Researcher: The target is a bacterial polymerase beta nucleotidyltransferase domain-containing protein, possibly just one domain of it, and the binder is a nanobody.

Target sequence: MNGCPDGARHGLSDDTLKRIQQALAQYPQVEQAVLYGSRAKGTFKPGSDIDLTLRGPMLNFSLLGDIEQSLDDLLLPYEIDLSLYEHLNHAELTAHIDRVGQVIYKRHP

Starting nanobody: QLQLVESGGGLVQAGGSMRLSCAASRNVEFWLMGWHRQAPGKQRELVAKIFLSTTDYADSVKGRFTISRDNTKNTVYLQMNSLKVEDTAVYYCAAGRLASISDYWGQGTQVTVSS

The predicted pose of the binder on its target:
């Protein structure tokens, strides 16, 4: 990441990010994963949740459950709050994500 | 994996005030938090909900009840003013993610308003 180190600002190690990215890569329906909340704002505390929203028109709640299980299987010392961006239906939340969200995973064609 | 514990309920005279608290076992800043109530023989009804800075209230409590939160304490509050006998119910704290299939509930706290 050029110009502004993303890893240090959200408090997650490169290894933690890589493990999350590898799990998400198992699901071609996931086009992007966007970090938001305290970690995206830089106001997190040790042990803060990972607030993560997924983008992709082919995603559904059944896939969300599968992806949640895959992330849980990583046994990270964090709780991952996973959601589907297109299903959030809350303007203030989507505005927050659009303003401060950090893309931590993007599917490459 | 989220636990919610309500407190602050009890007996209060009509016209009085009471503040309920809901302590969450972890950070709920980006969760939809709310209060529901169930009077004897009635269906559980939404009283108030809060997400970020957005609040919403049942018509029956608008102007009398205020939902608020303190994210540093992982706690949500319901300030109840100008209480009426009709407000007598078990009050439940609830938490959910906006696009999640999981919901969490507390065990409830009794509020009894005497005339």
């Amino acid at each position: 990441m050029n110009g502004c180190p993303d890893g240090a600002r959200h408090g997650l190690s490169d290894d933690t990010l890589k493990r999350i990215q590898q799990a998400l890569a198992q699901y071609p329906q996931v086009e992007q994963a966007v970090l938001y909340g305290s970690r995206a704002k830089g106001t997190f505390k040790p042990g803060s949740d990972i607030d993560l929203t997924l983008r992709g028109p082919m995603l559904n709640f059944s896939l969300l459950g599968d992806i949640e299980q895959s992330l849980d299987d990583l046994l990270l010392p964090y709780e991952i709050d996973l959601s589907l961006y297109e299903h959030l239906n809350h303007a203030e939340l989507t505005a927050h994500i659009d303003r401060v969200g950090q893309v931590i995973y993007k599917r490459h064609p | 994996q989220l636990q919610l514990v309500e407190s602050g309920g009890g007996l209060v005279q009509a016209g009085g005030s009471m503040r309920l608290s809901c302590a969450a076992s972890r950070n709920v800043e980006f969760w939809l938090m709310g209060w529901h109530r169930q009077a004897p023989g009635k269906q559980r009804e939404l009283v108030a909900k809060i997400f970020l800075s957005t609040t919403d209230y049942a018509d029956s409590v608008k102007g009398r009840f205020t939902i608020s939160r303190d994210n540093t304490k992982n706690t949500v509050y319901l300030q109840m003013n100008s209480l009426k006998v009709e407000d007598t119910a078990v009050y439940y704290c609830a938490a959910g993610r906006l696009a999640s299939i999981s919901d969490y509930w507390g065990q409830g706290t009794q509020v009894t308003v005497s005339s």

How does this design sit on the target?

Modeller: Numbering runs sequentially along each chain, without an antibody scheme. In CDR1, R26 forms salt bridges with target D49 and D81, E29 pairs with target K41, and F30 lies against target Y36, G37, L93 and H96. In CDR2, F51 and L52 cover the target's H90, E92 and L93, while S53 and T54 hydrogen-bond to that glutamate. In CDR3, R97 pairs with target E68 and D81. All structures and outcomes here are computed predictions, with no laboratory measurement behind them.

Researcher: With the starting design as the current lead, does F to V at position 30 make a stronger binder?

Modeller: No, it is predicted to be weaker. The phenylalanine ring spans target Y36, G37, L93 and H96, and a short, branched valine probably cannot reach across that surface. The mutant has no reliable pose, so its contacts are unknown.

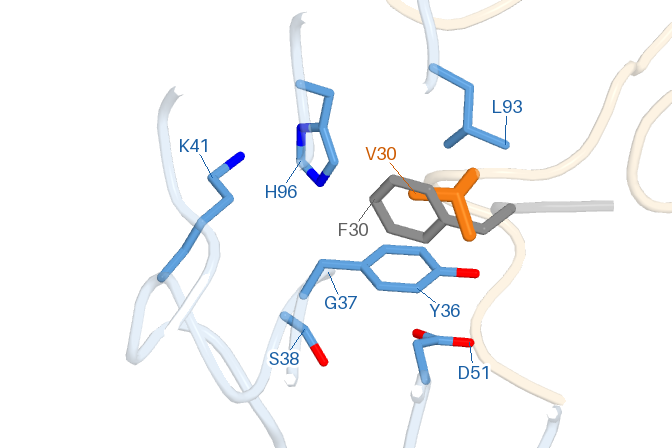
F to V at position 30, with the old side chain gray, the new one orange and target residues, including Y36, G37, L93 and H96, blue. In every panel, a dashed line is a polar contact in that particular model; the description keeps to bonds found in a majority of the models.

Researcher: Is there any binding benefit from L to R at position 52?

Modeller: None, it is a large predicted liability. Leucine rests on E92 and L93 in a target helix, whereas the arginine mutant cannot be placed with confidence. A positive charge near target E92 looks attractive, but nonpolar packing may matter more here.

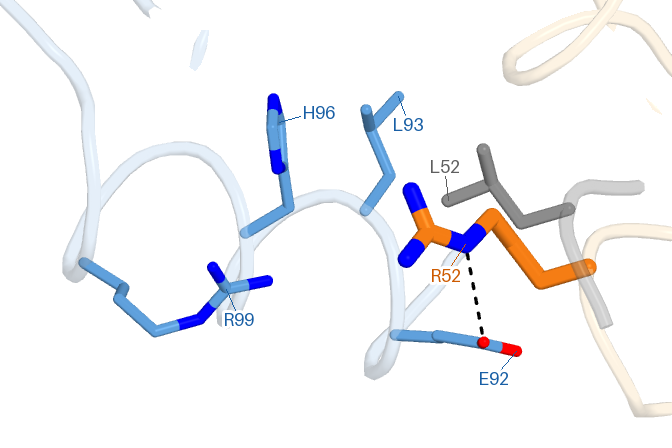
L to R at position 52, beside target E92, L93, H96 and R99.

Researcher: With F to S at position 30, does it bind more tightly or more loosely?

Modeller: Far more loosely, by prediction, and with no dependable pose. Serine is small and polar, so it presumably leaves bare the surface around target Y36 and L93 that the ring covers.

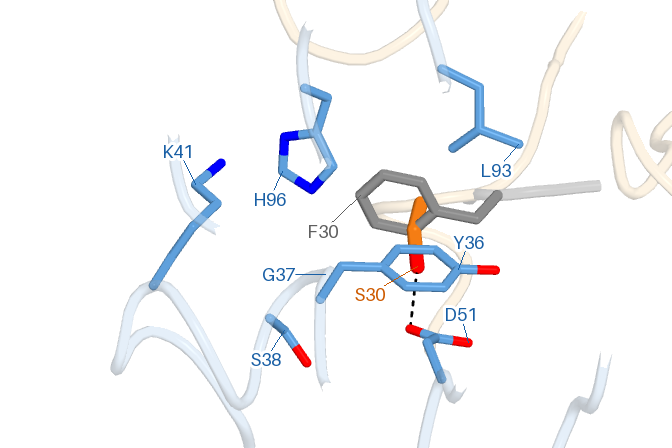
F to S at position 30, near target Y36, G37, L93 and H96.

Researcher: After L to Y at position 98, does binding go down?

Modeller: No, predicted binding stays level. This CDR3 leucine touches target H90. Tyrosine instead meets target F61 and S83 and hydrogen-bonds to the backbone of L82, while binder R97 loses its salt bridge to target E68. The gains and losses may cancel, and leucine stays.

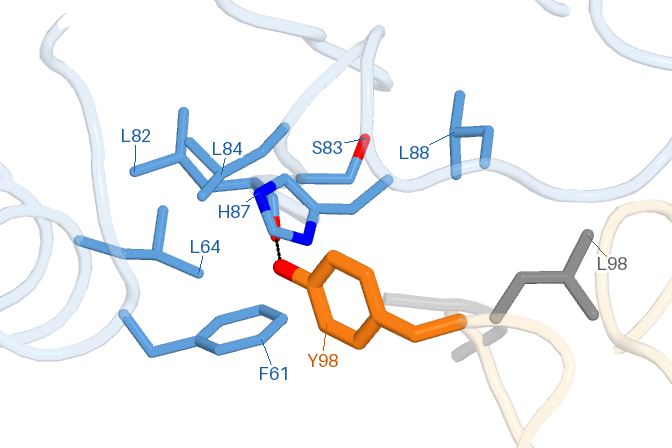
L to Y at position 98, with target F61, L82 and S83 among the residues shown.

Researcher: If F to R at position 30 goes in, is the complex more or less stable?

Modeller: Much less stable in the prediction, with no trustworthy arrangement. Arginine has length, but its charge is probably costly to bury where phenylalanine meets target Y36 and L93.

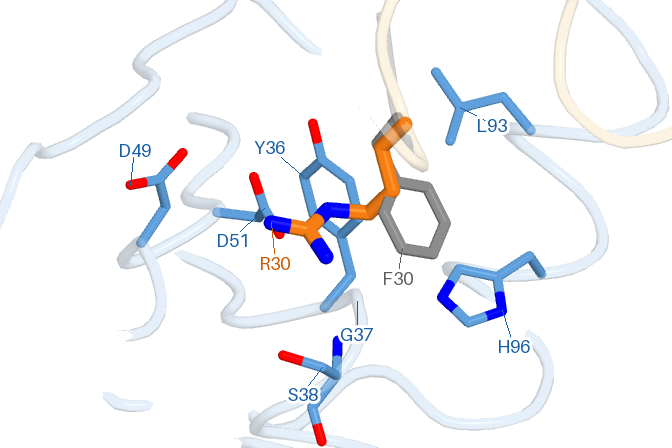
F to R at position 30, laid onto the earlier design's pose, near target Y36, D49, D51, L93 and H96.

Researcher: Is the mutant with F to Q at position 30 a stronger binder?

Modeller: No, it is expected to be far weaker, and its placement is uncertain. Glutamine is neutral, so charge alone cannot explain the pattern. A flexible, polar amide seems a poor substitute for a flat ring against target Y36 and G37.

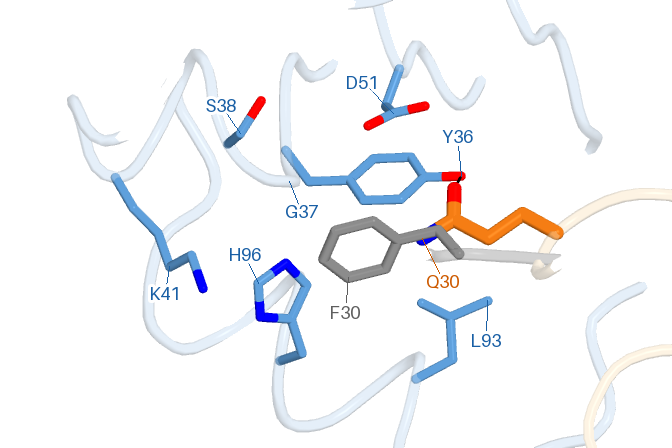
F to Q at position 30, beside target Y36, G37, L93 and H96.

Researcher: Any benefit from L to M at position 52?

Modeller: Yes, a predicted benefit, and this mutant becomes the current lead. Methionine touches target E92 and L93 just as leucine does, though its unbranched chain may fit more comfortably. Elsewhere, binder R97 trades its salt bridge with target E68 for one with D51, and adds hydrogen bonds to target Y36 and the D81 backbone. Binder E29 loses its pairing with target K41. The gain may therefore not be purely local.

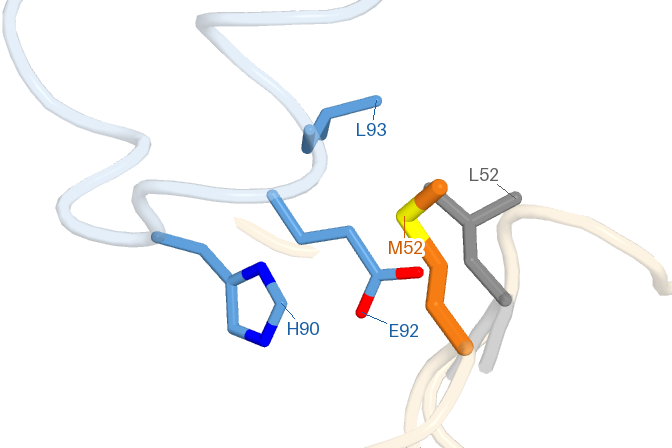
L to M at position 52, next to target H90, E92 and L93.

Researcher: With M52 in place, does F to S at position 30 tighten or loosen binding?

Modeller: It loosens predicted binding sharply, again leaving no reliable pose. The methionine apparently cannot make up for removing the ring from target Y36, G37, L93 and H96.

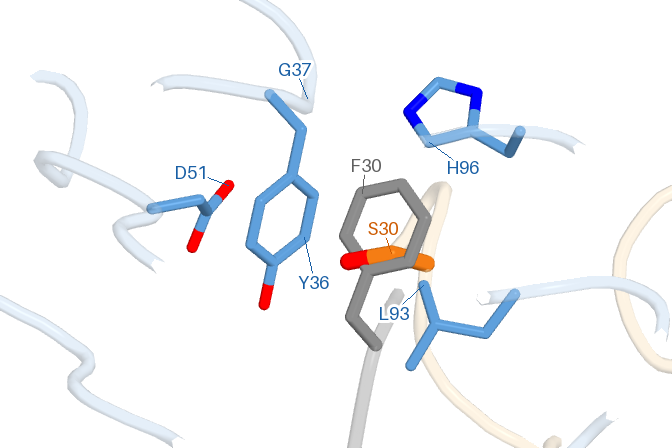
F to S at position 30, with target Y36, G37, D51, L93 and H96.

Researcher: Does binding drop after R to H at position 26?

Modeller: Yes, modelled binding drops. Arginine bridges target D49 and D81 and leans on E79, while the shorter, mostly neutral histidine holds no lasting contact. The nanobody shifts, and although its R97 picks up target D49, its L98 leaves target H90. This acidic patch seems to favor a long, positive side chain.

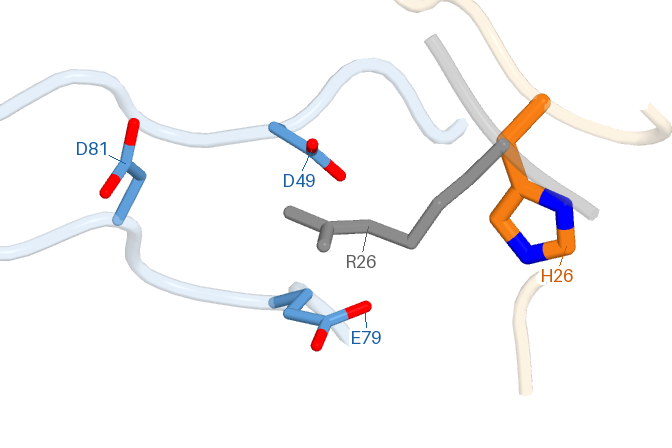
R to H at position 26, near target D49, E79 and D81.

Researcher: Would M to Y at position 52 make the complex more or less stable?

Modeller: Less stable, as computed. Tyrosine keeps methionine's contacts with target E92 and L93 and adds H90 and H96. Despite some further gains, binder S53 loses its backbone hydrogen bond to target E92, R97 its salt bridge to target D51, and L98 its contact with target H90. The bulky ring may touch more while disturbing the overall fit.

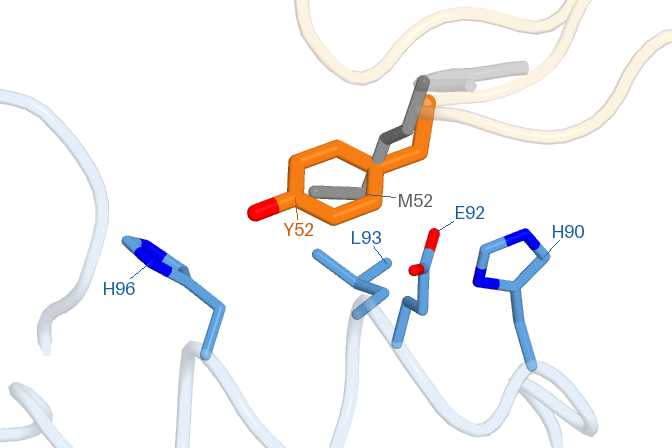
M to Y at position 52, beside target H90, E92, L93 and H96.

Researcher: Does F to H at position 30 give a stronger binder?

Modeller: No, a far weaker one is predicted, without a dependable pose. Histidine keeps a flat aromatic ring but is smaller and more polar. That suggests the patch around target Y36 and L93 needs phenylalanine's hydrophobic bulk as well as its shape.

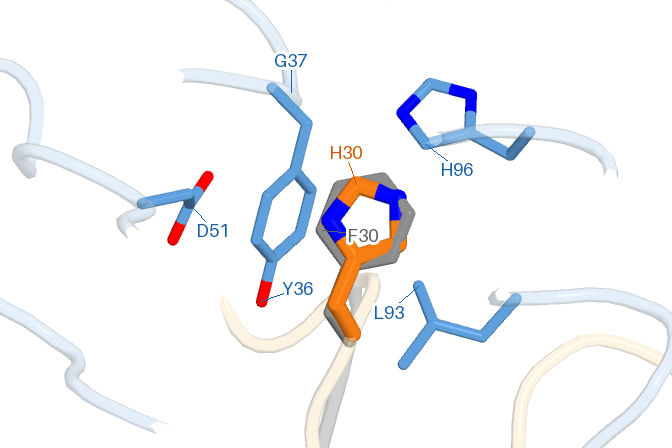
F to H at position 30, near target Y36, G37, L93 and H96.

Researcher: Is anything gained from R to M at position 97?

Modeller: No predicted benefit and no harm, so arginine stays. Its salt bridges to target D51 and D81 disappear along with its hydrogen bonds, but methionine still lies against D81. Binder W31 also gains packing and a hydrogen bond with that aspartate, which may compensate.

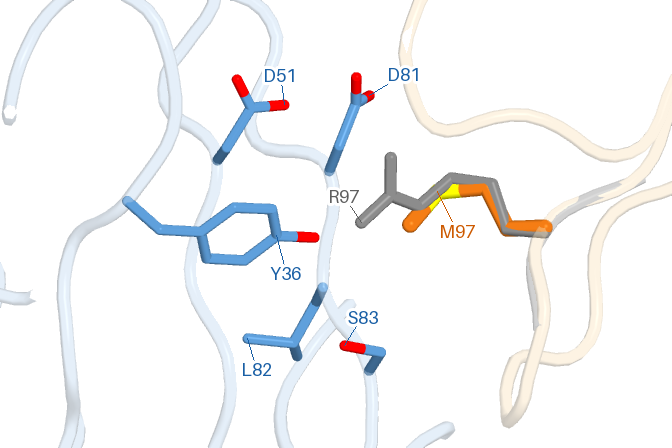
R to M at position 97, with target Y36, D51, D81, L82 and S83.

Researcher: With F to L at position 51, is binding tighter or looser than in the current lead?

Modeller: Tighter, by prediction, so the current lead now carries L51 and M52. Leucine covers target H90 and L93, as phenylalanine does, and its smaller size may let the neighbors settle. Binder M52 reaches target H96, W31 hydrogen-bonds to target D81, and T54 exchanges a hydrogen bond to target H90 for a backbone one to target E92. Binder F30 gives up touching target L93.

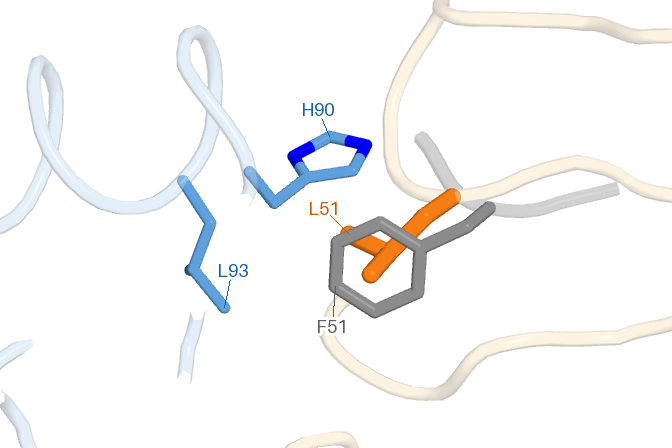
F to L at position 51, next to target H90 and L93.

Researcher: Does binding go down with R to G at position 97?

Modeller: Yes, it is predicted to fall. In the current lead, arginine pairs with target E68 and D81, lies along D81 and hydrogen-bonds to the L82 backbone. Glycine keeps none of this, and binder A99 loses its hold on target L84 and H87. Since methionine is tolerated in the preceding lead, lost packing or a floppier loop is a likelier cause than lost charge alone.

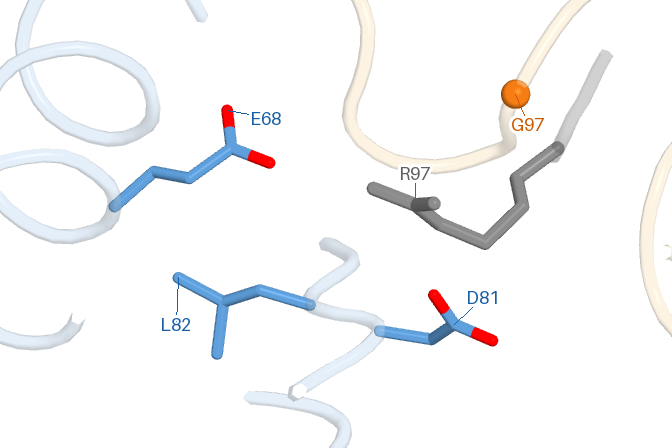
R to G at position 97, near target E68, D81 and L82.

Researcher: Is the complex more or less stable with R to V at position 26?

Modeller: Less stable in the prediction. The salt bridges to target D49 and D81 give way to a faint brush with D49, and binder W31 loses its hydrogen bond to target D81. Like histidine, valine probably lacks the reach and charge this patch calls for.

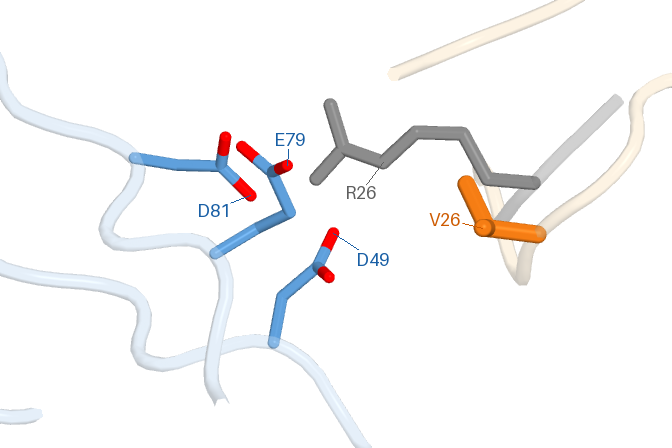
R to V at position 26, beside target D49, E79 and D81.

Researcher: Is the mutant with E to D at position 29 stronger?

Modeller: No, it is expected to bind about as well, and glutamate stays. In the current lead, the glutamate only grazes target K41, so the shorter aspartate probably sacrifices little by making no consistent contact.

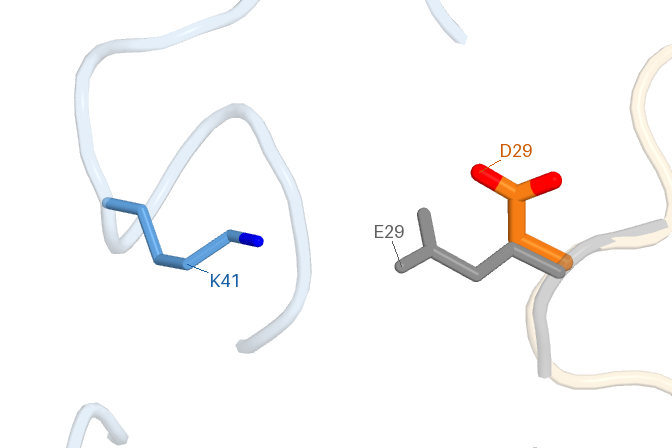
E to D at position 29, with target K41.

Researcher: Any binding benefit from I to N at position 101?

Modeller: Neither benefit nor harm is predicted, and the edit is not kept. This CDR3 isoleucine touches target F61 and E68, while asparagine makes no persistent contact. The contacts do not explain why that loss is tolerated.

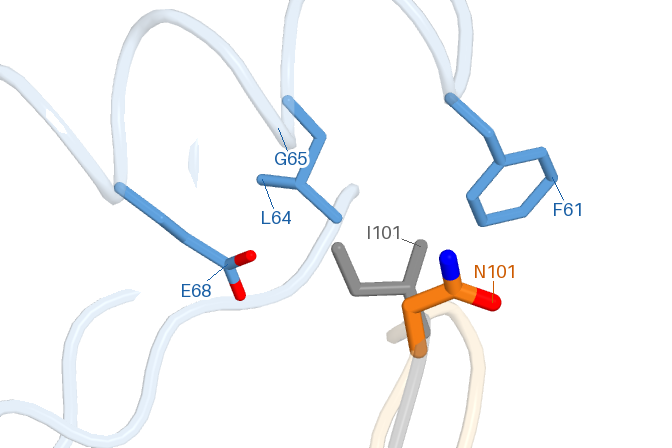
I to N at position 101, near target F61, L64, G65 and E68.

Researcher: Does S to L at position 53 make binding tighter or looser?

Modeller: Neither, modelled binding is about the same, and serine stays. Serine hydrogen-bonds to target E92 through both side chain and backbone. Leucine keeps only the backbone bond, which suggests the hydroxyl is dispensable.

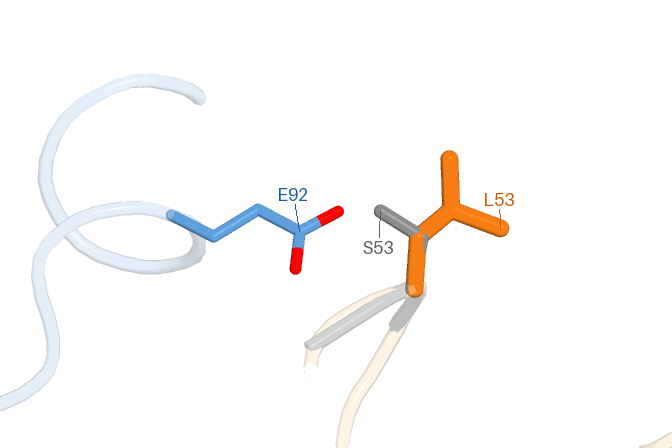
S to L at position 53, next to target E92.

Researcher: After A to G at position 99, does binding go down?

Modeller: No, predicted binding goes up instead, and the edit joins the current lead. Alanine's packing against target L84, H87 and L88 is lost, but the backbone-to-backbone hydrogen bond with L84 survives. Binder L98 now reaches target L88 and W31 presses on target D81, although S100 loses a hydrogen bond to target L82 and I101 leaves target E68. Glycine may let CDR3 seat more easily, but the contacts alone do not settle that.

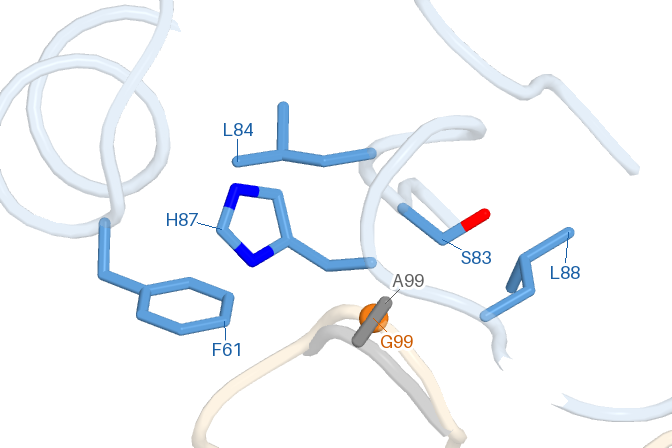
A to G at position 99, among target F61, S83, L84, H87 and L88.

Researcher: Which design is best overall?

Modeller: The one combining F to L at position 51, L to M at position 52 and A to G at position 99. It is predicted to bind far better than the start, and its interface is modelled with confidence.

Final sequence: QLQLVESGGGLVQAGGSMRLSCAASRNVEFWLMGWHRQAPGKQRELVAKILMSTTDYADSVKGRFTISRDNTKNTVYLQMNSLKVEDTAVYYCAAGRLGSISDYWGQGTQVTVSS

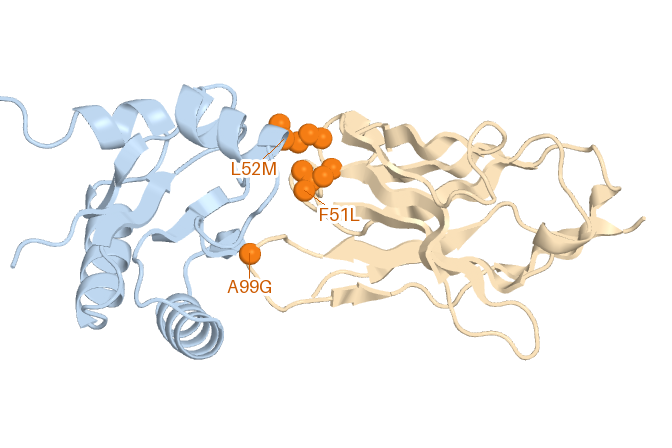
The whole final complex, with the target pale blue, the binder pale orange and the side chains that differ from the start as orange spheres.

Researcher: What does this target want from a binder?

Modeller: In CDR1, the predictions favor phenylalanine at position 30 against target Y36, G37 and H96, and arginine at 26 reaching target D49 and D81. In CDR2, they favor medium-sized hydrophobic residues, leucine at 51 and methionine at 52, around target L93, alongside backbone hydrogen bonds to target E92. In CDR3, they favor a long side chain at 97 lying on target D81, and glycine at 99 bonded to the backbone of target L84. Binder positions 29, 53, 98 and 101 each tolerate the one substitution tried.

They argue most strongly against a polar or charged residue at 30 and arginine at 52. They also disfavor valine at 30, histidine or valine at 26, glycine at 97, and the bulkier aromatic rings tried at 51 and 52.